# Changing a nanobody's interface with a response regulator receiver

The target is a response regulator receiver protein from Oleidesulfovibrio: MATILIADDDPVTRTTLSIMLEDEDHEVYEAADSAETLDLLETTEPHVVFMDMVLPDCEAGEGITRVRRAAPAVTIIAMTGQPDTARFSAMARDAGCKECLIKPFEKNRVLALTRKVLAARGHKV

The starting nanobody, numbered sequentially along its chain, is: QVQLVESGGGLVQAGGSLTLSCVASGRTISKLNMGWFRQAPGKEREFVAAILMIGGTTNYADSVKGRFTISRDDAKNTVYLQMNSLKPEETAVYYCAASIRPYRPELEEDYRYWGQGTQVTVSS

The two are predicted to dock like this:
């Protein structure tokens, strides 16, 4: 069990991921933009943030930079969709984010990636 | 994950008062937006009041401002709705709900966890 924050302006994406992760007994929180994300970092102290590369209140990739600055110990999984998958994946890597989830995503891929990053943090999975 | 159990509903005369309680389990209420919604017979469920995880800020529907007070007791993991000067049109099932998003407490679609409801009946 870990604390996970989902930052995406699409409520369908947020709800879909929340259900997947809650089914695995993770403590889940949701944010619709980078400002909500930053406010929740302090309140909820997440281990992992799923962060969309495109958020309505900042430039693409800027959300990752803001979270890394505010909470350097948090693991970020970038989320990106079509058509700009390759470009946004490269931007996430340049911002220091090693893991990227490509939309549309499957439950098994989400859970496998989550287990991978939690194991790297020393959590029992 | 989070379970919510309401209590305190019942029959009360118009102009009377009633306190509803909602006990949460599975997560501390200081990490949730806690809200009350109500559904009168034949109507859509509507927002009543909320207390936010960030800042403990309270929000009320216009129809209940000044008469209803939401509060929480973090030690008991319980949220309360004090209802004063009750009107017959406030007869409804009252639902406790919790949201894992930090803002927009009036948006029913942001609430992930719901209690089963408690009936409040206000007689004229």
């Amino acid at each position: 069990m870990a604390t996970i924050l989902i930052a995406d302006d699409d409520p369908v994406t947020r709800t879909t991921l929340s259900i997947m992760l809650e089914d695995e007994d993770h403590e889940v929180y949701e944010a619709a933009d980078s400002a909500e994300t930053l406010d929740l970092l302090e309140t909820t102290e997440p281990h992992v943030v799923f962060m969309d590369m495109v958020l309505p209140d900042c430039e693409a990739g800027e959300g990752i930079t803001r979270v890394r600055r505010a909470a350097p110990a948090v693991t970020i999984i970038a989320m990106t969709g079509q058509p700009d998958t390759a470009r946004f994946s490269a931007m996430a890597r340049d911002a220091g984010c090693k893991e990227c989830l490509i939309k549309p995503f499957e439950k098994n891929r989400v859970l496998a990636l989550t287990r991978k990053v939690l194991a790297a943090r020393g959590h029992k999975v | 994950q989070v379970q919510l159990v309401e209590s305190g509903g019942g029959l009360v005369q118009a102009g009377g008062s009633l306190t509803l309680s909602c006990v949460a389990s599975g997560r501390t209420i200081s990490k949730l937006n806690m809200g009350w919604f109500r559904q009168a017979p034949g109507k859509e469920r509507e927002f009543v009041a909320a207390i936010l995880m960030i800042g403990g800020t309270t929000n009320y529907a216009d129809s209940v401002k000044g008469r209803f007070t939401i509060s929480r007791d973090d030690a008991k993991n319980t949220v309360y709705l004090q209802m004063n000067s009750l009107k017959p049109e406030e007869t409804a099932v009252y639902y406790c709900a919790a949201s894992i998003r930090p803002y927009r407490p009036e948006l029913e679609e942001d609430y992930r966890y719901w209690g089963q409801g408690t009936q409040v009946t206000v007689s004229s």

All structures and binding outcomes here are computed predictions, not laboratory measurements.

## Y103Q and Y113R

In the nanobody's CDR3, Tyr103 packs against target Glu36 and hydrogen-bonds to Asp39, while Tyr113 hydrogen-bonds to target Glu22. The mutant scores far below the starting sequence, which remains the working design. Arg113 forms a salt bridge with Glu22, but Gln103 keeps only the Glu36 contact. Binder Ile100 also loses its backbone hydrogen bond to target Glu30, so the new charge pair may not offset a wider loosening.

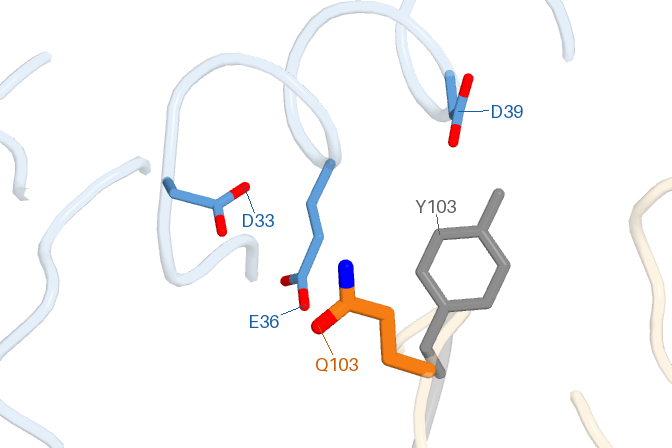
Y103Q beside target Glu36 and Asp39, with the old side chain gray, the new one orange and target residues blue. These views use one predicted model apiece and draw its polar contacts as dashes; the text counts only contacts that most of the models share.

## P102K and D110W

CDR3's Pro102 rests on Glu36 and Leu40 of a target helix; Asp110 has no consistent partner. These changes are predicted to be strongly deleterious, and no reliable binding pose emerges. A long, flexible lysine may fit poorly where compact proline sat, though tryptophan could also be responsible.

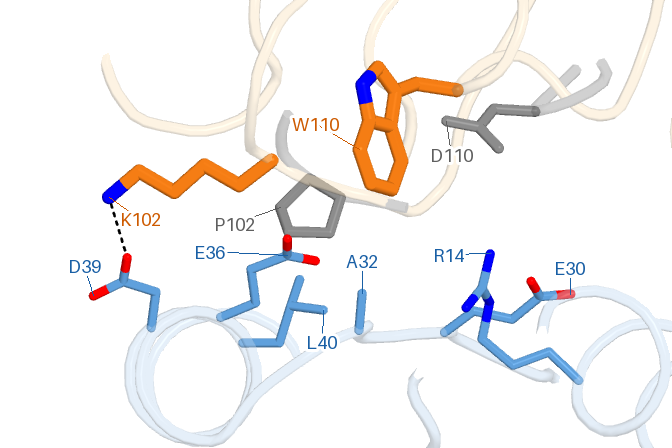
P102K and D110W near target Arg14, Glu30, Glu36 and Leu40.

## I100W and Y103D

CDR3's Ile100 lies along target strand residues Val28, Tyr29 and Glu30, pairing backbones with Glu30. Changed along with Tyr103, it yields a much poorer predicted binder with no dependable pose. Tryptophan may crowd the strand, and aspartate may repel target Glu36 and Asp39.

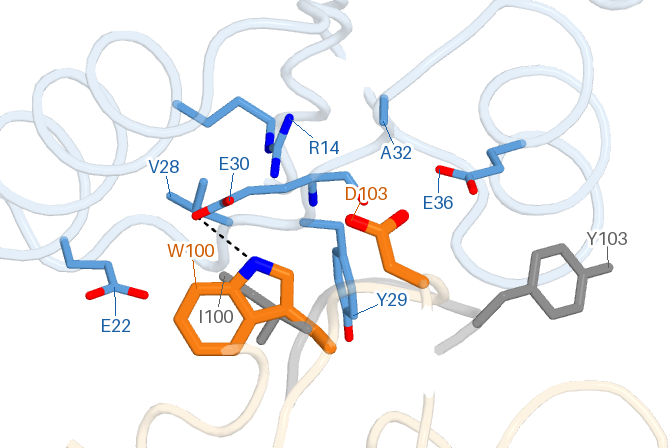
I100W and Y103D with target Val28, Tyr29, Glu30 and Glu36.

## S30P and Y103G

Ser30 in CDR1 grazes target Thr43, and Tyr103 spans target Glu36 and Asp39. The mutant scores far below the working design. Neither new residue holds a contact, and binder Arg27 shifts from target Glu27, Val28 and Tyr29 to Asp25. Proline may reshape CDR1, while glycine leaves no side chain to meet the helix.

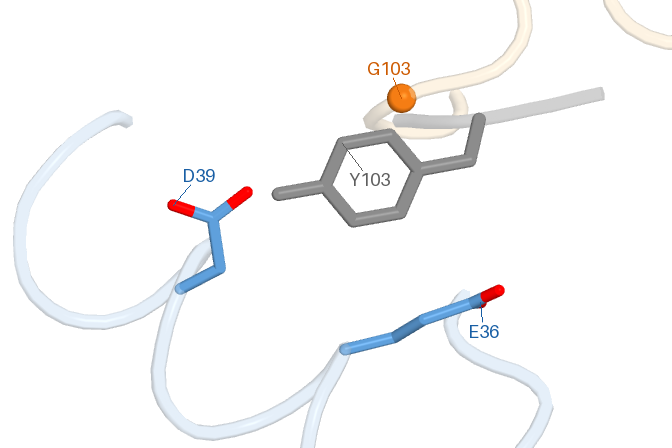
Y103G beside target Glu36 and Asp39.

## R27I, R101S, P102I and D110K

CDR1's Arg27 packs on target Glu27 and Tyr29 and hydrogen-bonds to the Val28 backbone. CDR3's Arg101 lies against target Glu30 and forms a salt bridge with Glu36. Replacing both, along with Pro102 and Asp110, is predicted to be highly deleterious. The model cannot place this mutant with confidence, plausibly because two arginines suited to an acidic surface are gone.

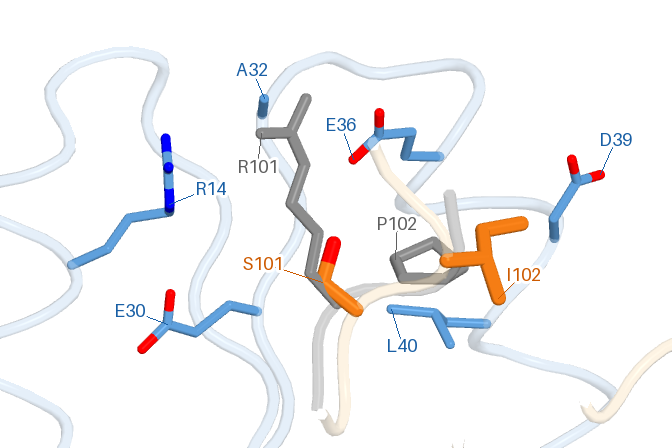
R101S and P102I overlaid on the earlier pose, near target Glu30, Glu36 and Leu40.

## R27K and Y103F

These conservative changes replace the groups with which binder Arg27 and Tyr103 can hydrogen-bond to target Val28 and Asp39. The result is a far poorer predicted binder, without a settled pose. Lysine keeps the charge but lacks arginine's flat guanidinium, and phenylalanine lacks the hydroxyl; either loss could matter.

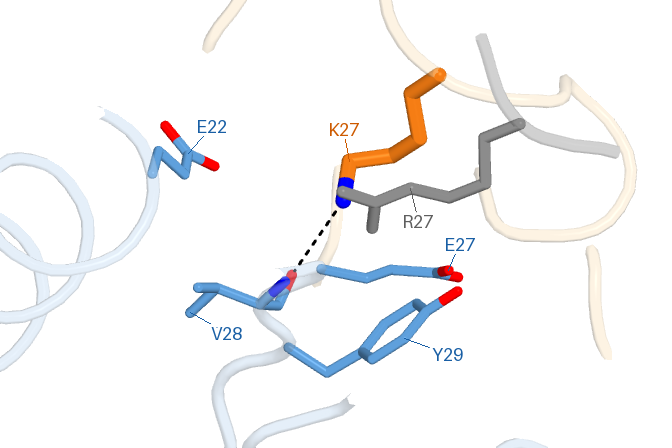
R27K beside target Glu27, Val28 and Tyr29.

## S30H, I54K, D110Y and R112Y

Ile54 in CDR2 packs against target Asp39, and Arg112 in CDR3 pairs with target Glu22. Binder Ser30 and Asp110 contribute little contact. This mutant scores well below the working design, and its placement is uncertain. Losing the Arg112 salt bridge is one possible cause among four changes.

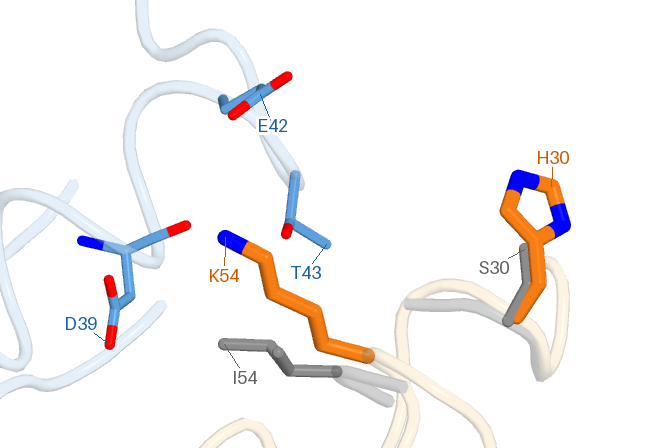
I54K and S30H overlaid on the earlier pose, near target Asp39, Glu42 and Thr43.

## R27S, Y103F, R112S and Y113G

All four original side chains make polar contacts: Arg27 with target Val28, Tyr103 with Asp39, and both Arg112 and Tyr113 with Glu22. The combination is predicted to be severely deleterious. No trustworthy complex forms, as might follow from removing hydrogen-bond donors across the interface.

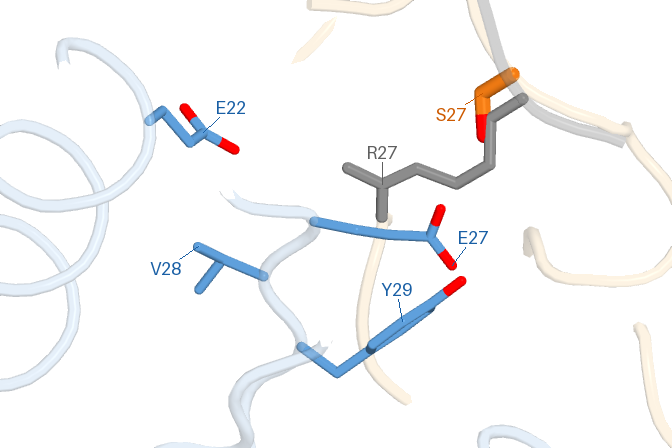
R27S overlaid on the earlier pose, with target Glu27, Val28 and Tyr29.

## P102W and D110S

Binder Pro102, against target Glu36 and Leu40, again changes together with the unpartnered Asp110. The mutant is a much poorer predicted binder and has no reliable pose. Position 102 may lack room for an indole ring, although the loss of charge at 110 is an alternative explanation.

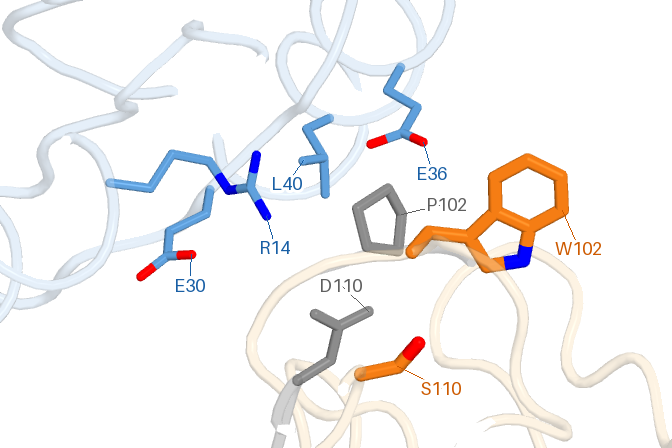
P102W and D110S near target Arg14, Glu30, Glu36 and Leu40.

## M53W and I100R

Met53 in CDR2 brushes target Leu40 and Thr43, while Ile100 lines the target strand. Enlarging both gives a mutant that scores far below the working design. Its binding mode is unresolved; the extra bulk may keep the backbones from pairing.

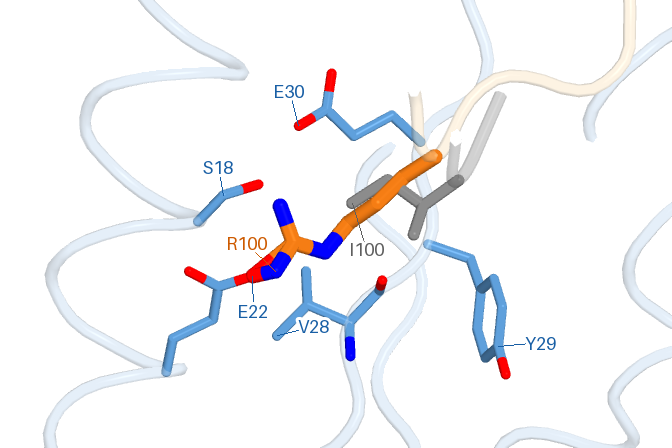
I100R beside target Val28, Tyr29 and Glu30.

## S30G and I100N

Binder Ser30 gives up a side chain that skims target Thr43, and strand-facing Ile100 becomes polar. The pair is predicted to be deleterious. Asn100 preserves the strand contacts and adds a hydrogen bond to the target Val28 backbone, but Gly30 has no steady partner and binder Arg101 stops packing on target Glu30. The contacts do not clearly explain the decline.

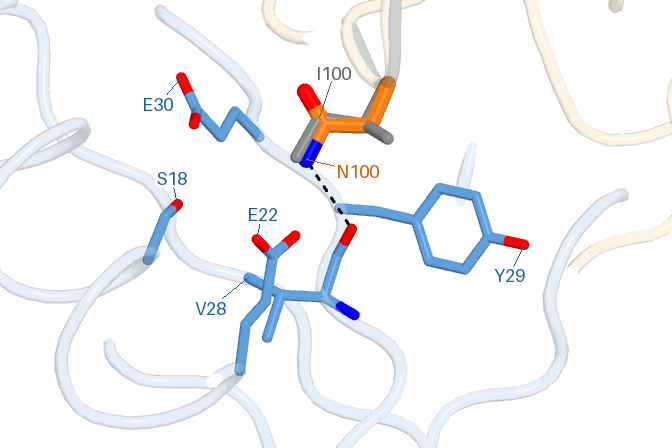
I100N beside target Val28, Tyr29 and Glu30.

## I54V, P102A, Y103N and D110E

Three binder residues facing the target helix shrink: Ile54 at Asp39, Pro102 at Glu36 and Leu40, and Tyr103 at Glu36 and Asp39. Unpartnered Asp110 lengthens. The mutant scores above the working design and replaces it.

Ala102 keeps proline's packing and gains a backbone hydrogen bond to target Glu36, plausibly because alanine has the amide hydrogen that proline lacks. Binder Met53 now packs on target Thr43, and Glu110 just reaches target Arg14. Val54 touches only lightly and Asn103 loses the Asp39 bond, so that bond is dispensable here. No single change can be credited.

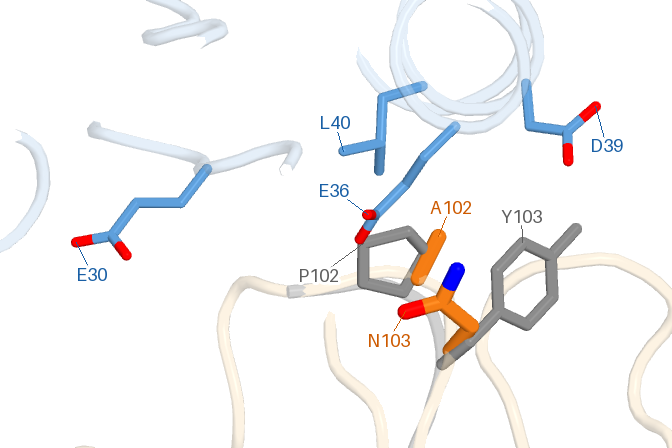
P102A and Y103N with target Glu36, Asp39 and Leu40.

## R27L and A102D

Binder Arg27 still holds the target strand, and Ala102 sits against target Glu36 and Leu40. Changing both is predicted to be strongly deleterious, leaving no credible pose. Leucine cannot supply arginine's side-chain hydrogen bond, and aspartate would put negative charge beside Glu36.

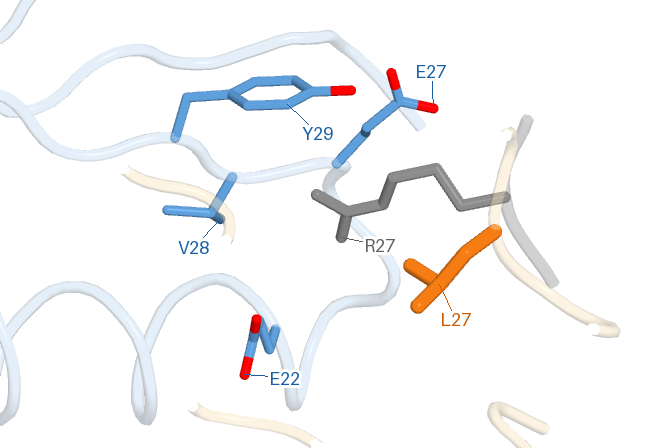
R27L overlaid on the earlier pose, beside target Glu27, Val28 and Tyr29.

## I100L and R112E

In the working design, Ile100 contacts target Tyr29 and Glu30, and Arg112 forms salt bridges with target Glu22 and Glu30. This mutant is a far poorer predicted binder and cannot be placed reliably. Reversing the charge between two glutamates is the likelier cause, though leucine's different branching may contribute.

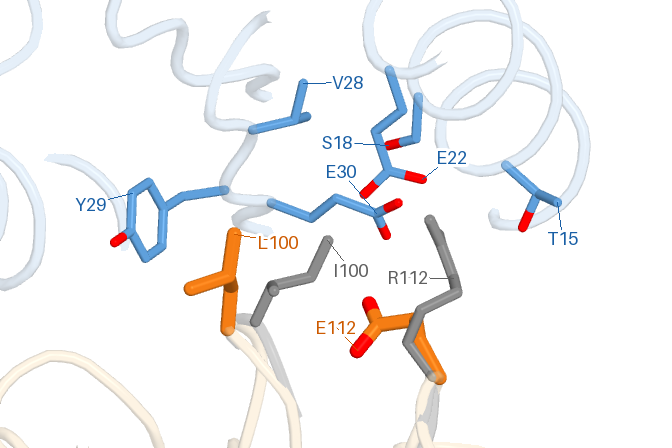
I100L and R112E overlaid on the earlier pose, near target Glu22, Tyr29 and Glu30.

## V54I, I100P, A102P and N103Y

Three changes restore starting residues where Val54, Ala102 and Asn103 face the target helix; the fourth puts proline in place of strand-facing Ile100. The mutant scores below the working design. Pro100 retains backbone pairing with target Glu30 but loses Tyr29. Pro102 loses the Glu36 hydrogen bond, Tyr103 does not recover its bond to Asp39, and binder Met53 leaves the helix. Weaker contact with both strand and helix probably accounts for the drop.

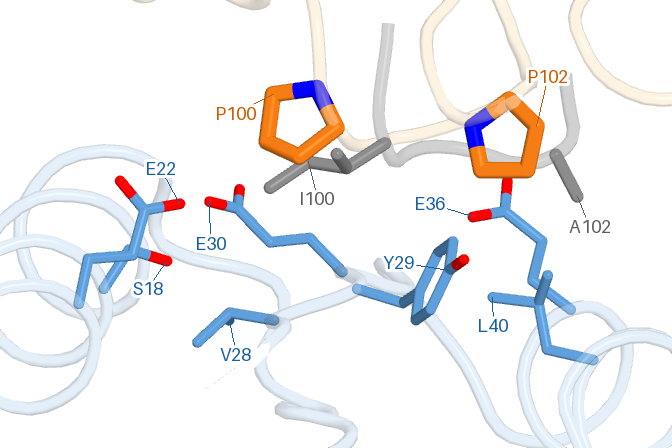
I100P and A102P with target Tyr29, Glu30, Glu36 and Leu40.

## N33T and I100N

CDR1's Asn33 has no stable target contact, while Ile100 meets target Tyr29 and Glu30. These changes are predicted to be beneficial and pass into the working design. Thr33 also lacks a partner, but Asn100 keeps the backbone pairing and adds hydrogen bonds to target Glu30 and the Val28 backbone. The bond to Glu30 was absent when I100N accompanied S30G, suggesting that asparagine's value depends on its surroundings. An indirect effect of Thr33 is also possible.

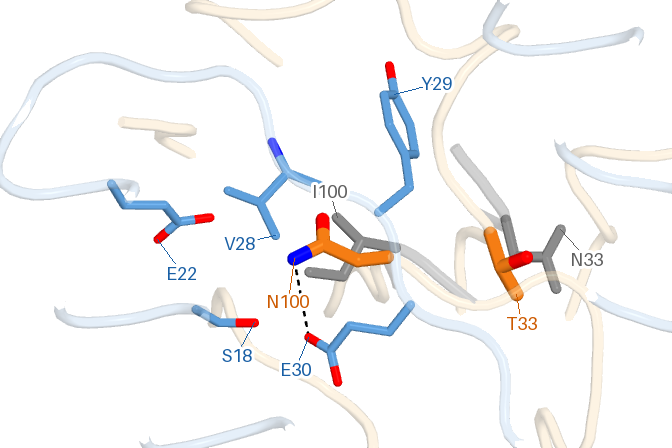
I100N with target Val28, Tyr29 and Glu30.

## S30R and R101H

Binder Ser30 now has no regular contact. Arg101 packs on target Glu30 and pairs with Glu36, despite the like charge of target Arg14 nearby. The mutant scores far below the working design. Arg30 finds no partner, and His101 keeps the packing but loses the salt bridge, probably because it is shorter and mostly uncharged. Binder Asn100 also loses a hydrogen bond to Glu30, and new salt bridges elsewhere apparently do not compensate.

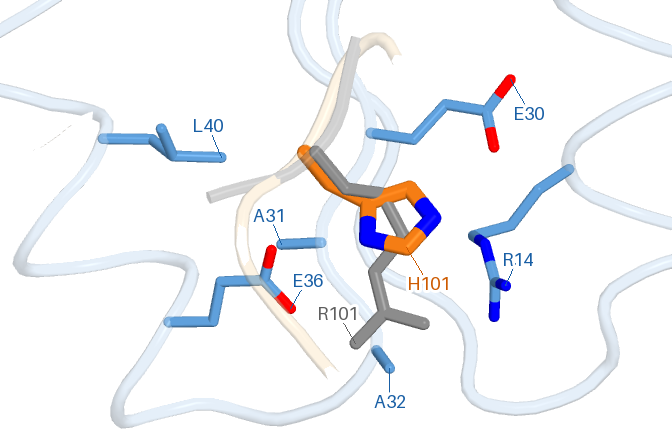
R101H among target Arg14, Glu30 and Glu36.

## N100T and N103R

Binder Asn100 hydrogen-bonds to target Val28 and Glu30, and Asn103 bonds through its backbone to target Glu36. The mutant is a better predicted binder and becomes the working design. Thr100 gives up the Val28 hydrogen bond but packs on Val28 and Tyr29 and keeps both bonds to Glu30. Arg103 lies along Glu36 and forms a salt bridge with Asp39. Threonine's mix of methyl and hydroxyl seems to suit the strand, and arginine's charge the acidic helix, though their contributions are not separated.

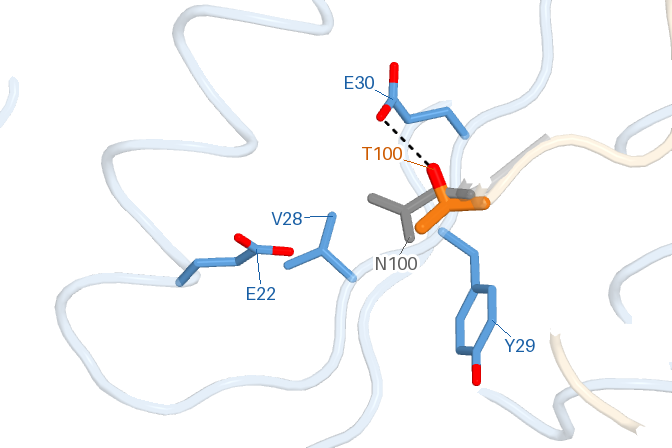
N100T beside target Val28, Tyr29 and Glu30.

## The resulting design

The best design carries N33T, I54V, I100T, P102A, Y103R and D110E. It scores far above the start, with a confidently modelled interface: QVQLVESGGGLVQAGGSLTLSCVASGRTISKLTMGWFRQAPGKEREFVAAILMVGGTTNYADSVKGRFTISRDDAKNTVYLQMNSLKPEETAVYYCAASTRARRPELEEEYRYWGQGTQVTVSS

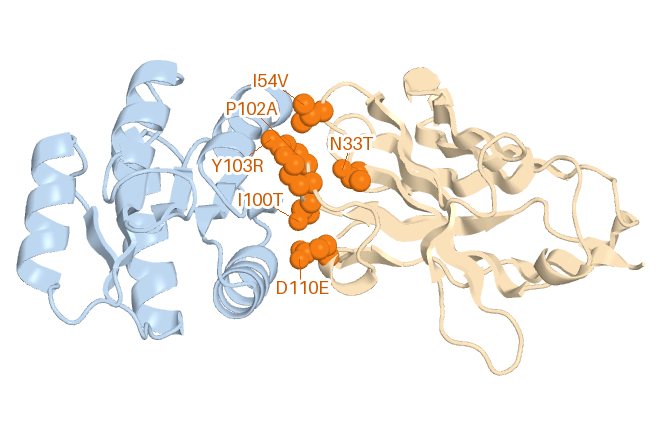
The final complex, with the target pale blue, the binder pale orange and side chains that differ from the start as orange spheres.

## What the predictions favor

The target presents a largely acidic surface, and the predictions favor meeting it with arginines. Binder Arg101 pairs with target Glu36, Arg103 with Asp39 and Arg112 with Glu30, while Arg27 packs on the strand and bonds to the Val28 backbone. Binder Glu110 provides the opposite pairing, with target Arg14.

Compact residues are favored where CDR3 lies closest. Position 100 suits a small polar side chain, such as threonine, that hydrogen-bonds to target Glu30 and preserves backbone pairing. Position 102 suits alanine, which packs on target Leu40 and offers a backbone hydrogen bond to Glu36. Around this core, binder Lys31 and Met53 cover target Tyr29, Met53 also reaches Leu40 and Thr43, Val54 meets Asp39, and Tyr113 bonds to Glu22.

The predictions disfavor bulky residues at 100 or 102, acidic ones at 102, 103 or 112, and loss of Arg27 or Arg101. Every mutant combines several changes, so these preferences are inferences from recurring patterns.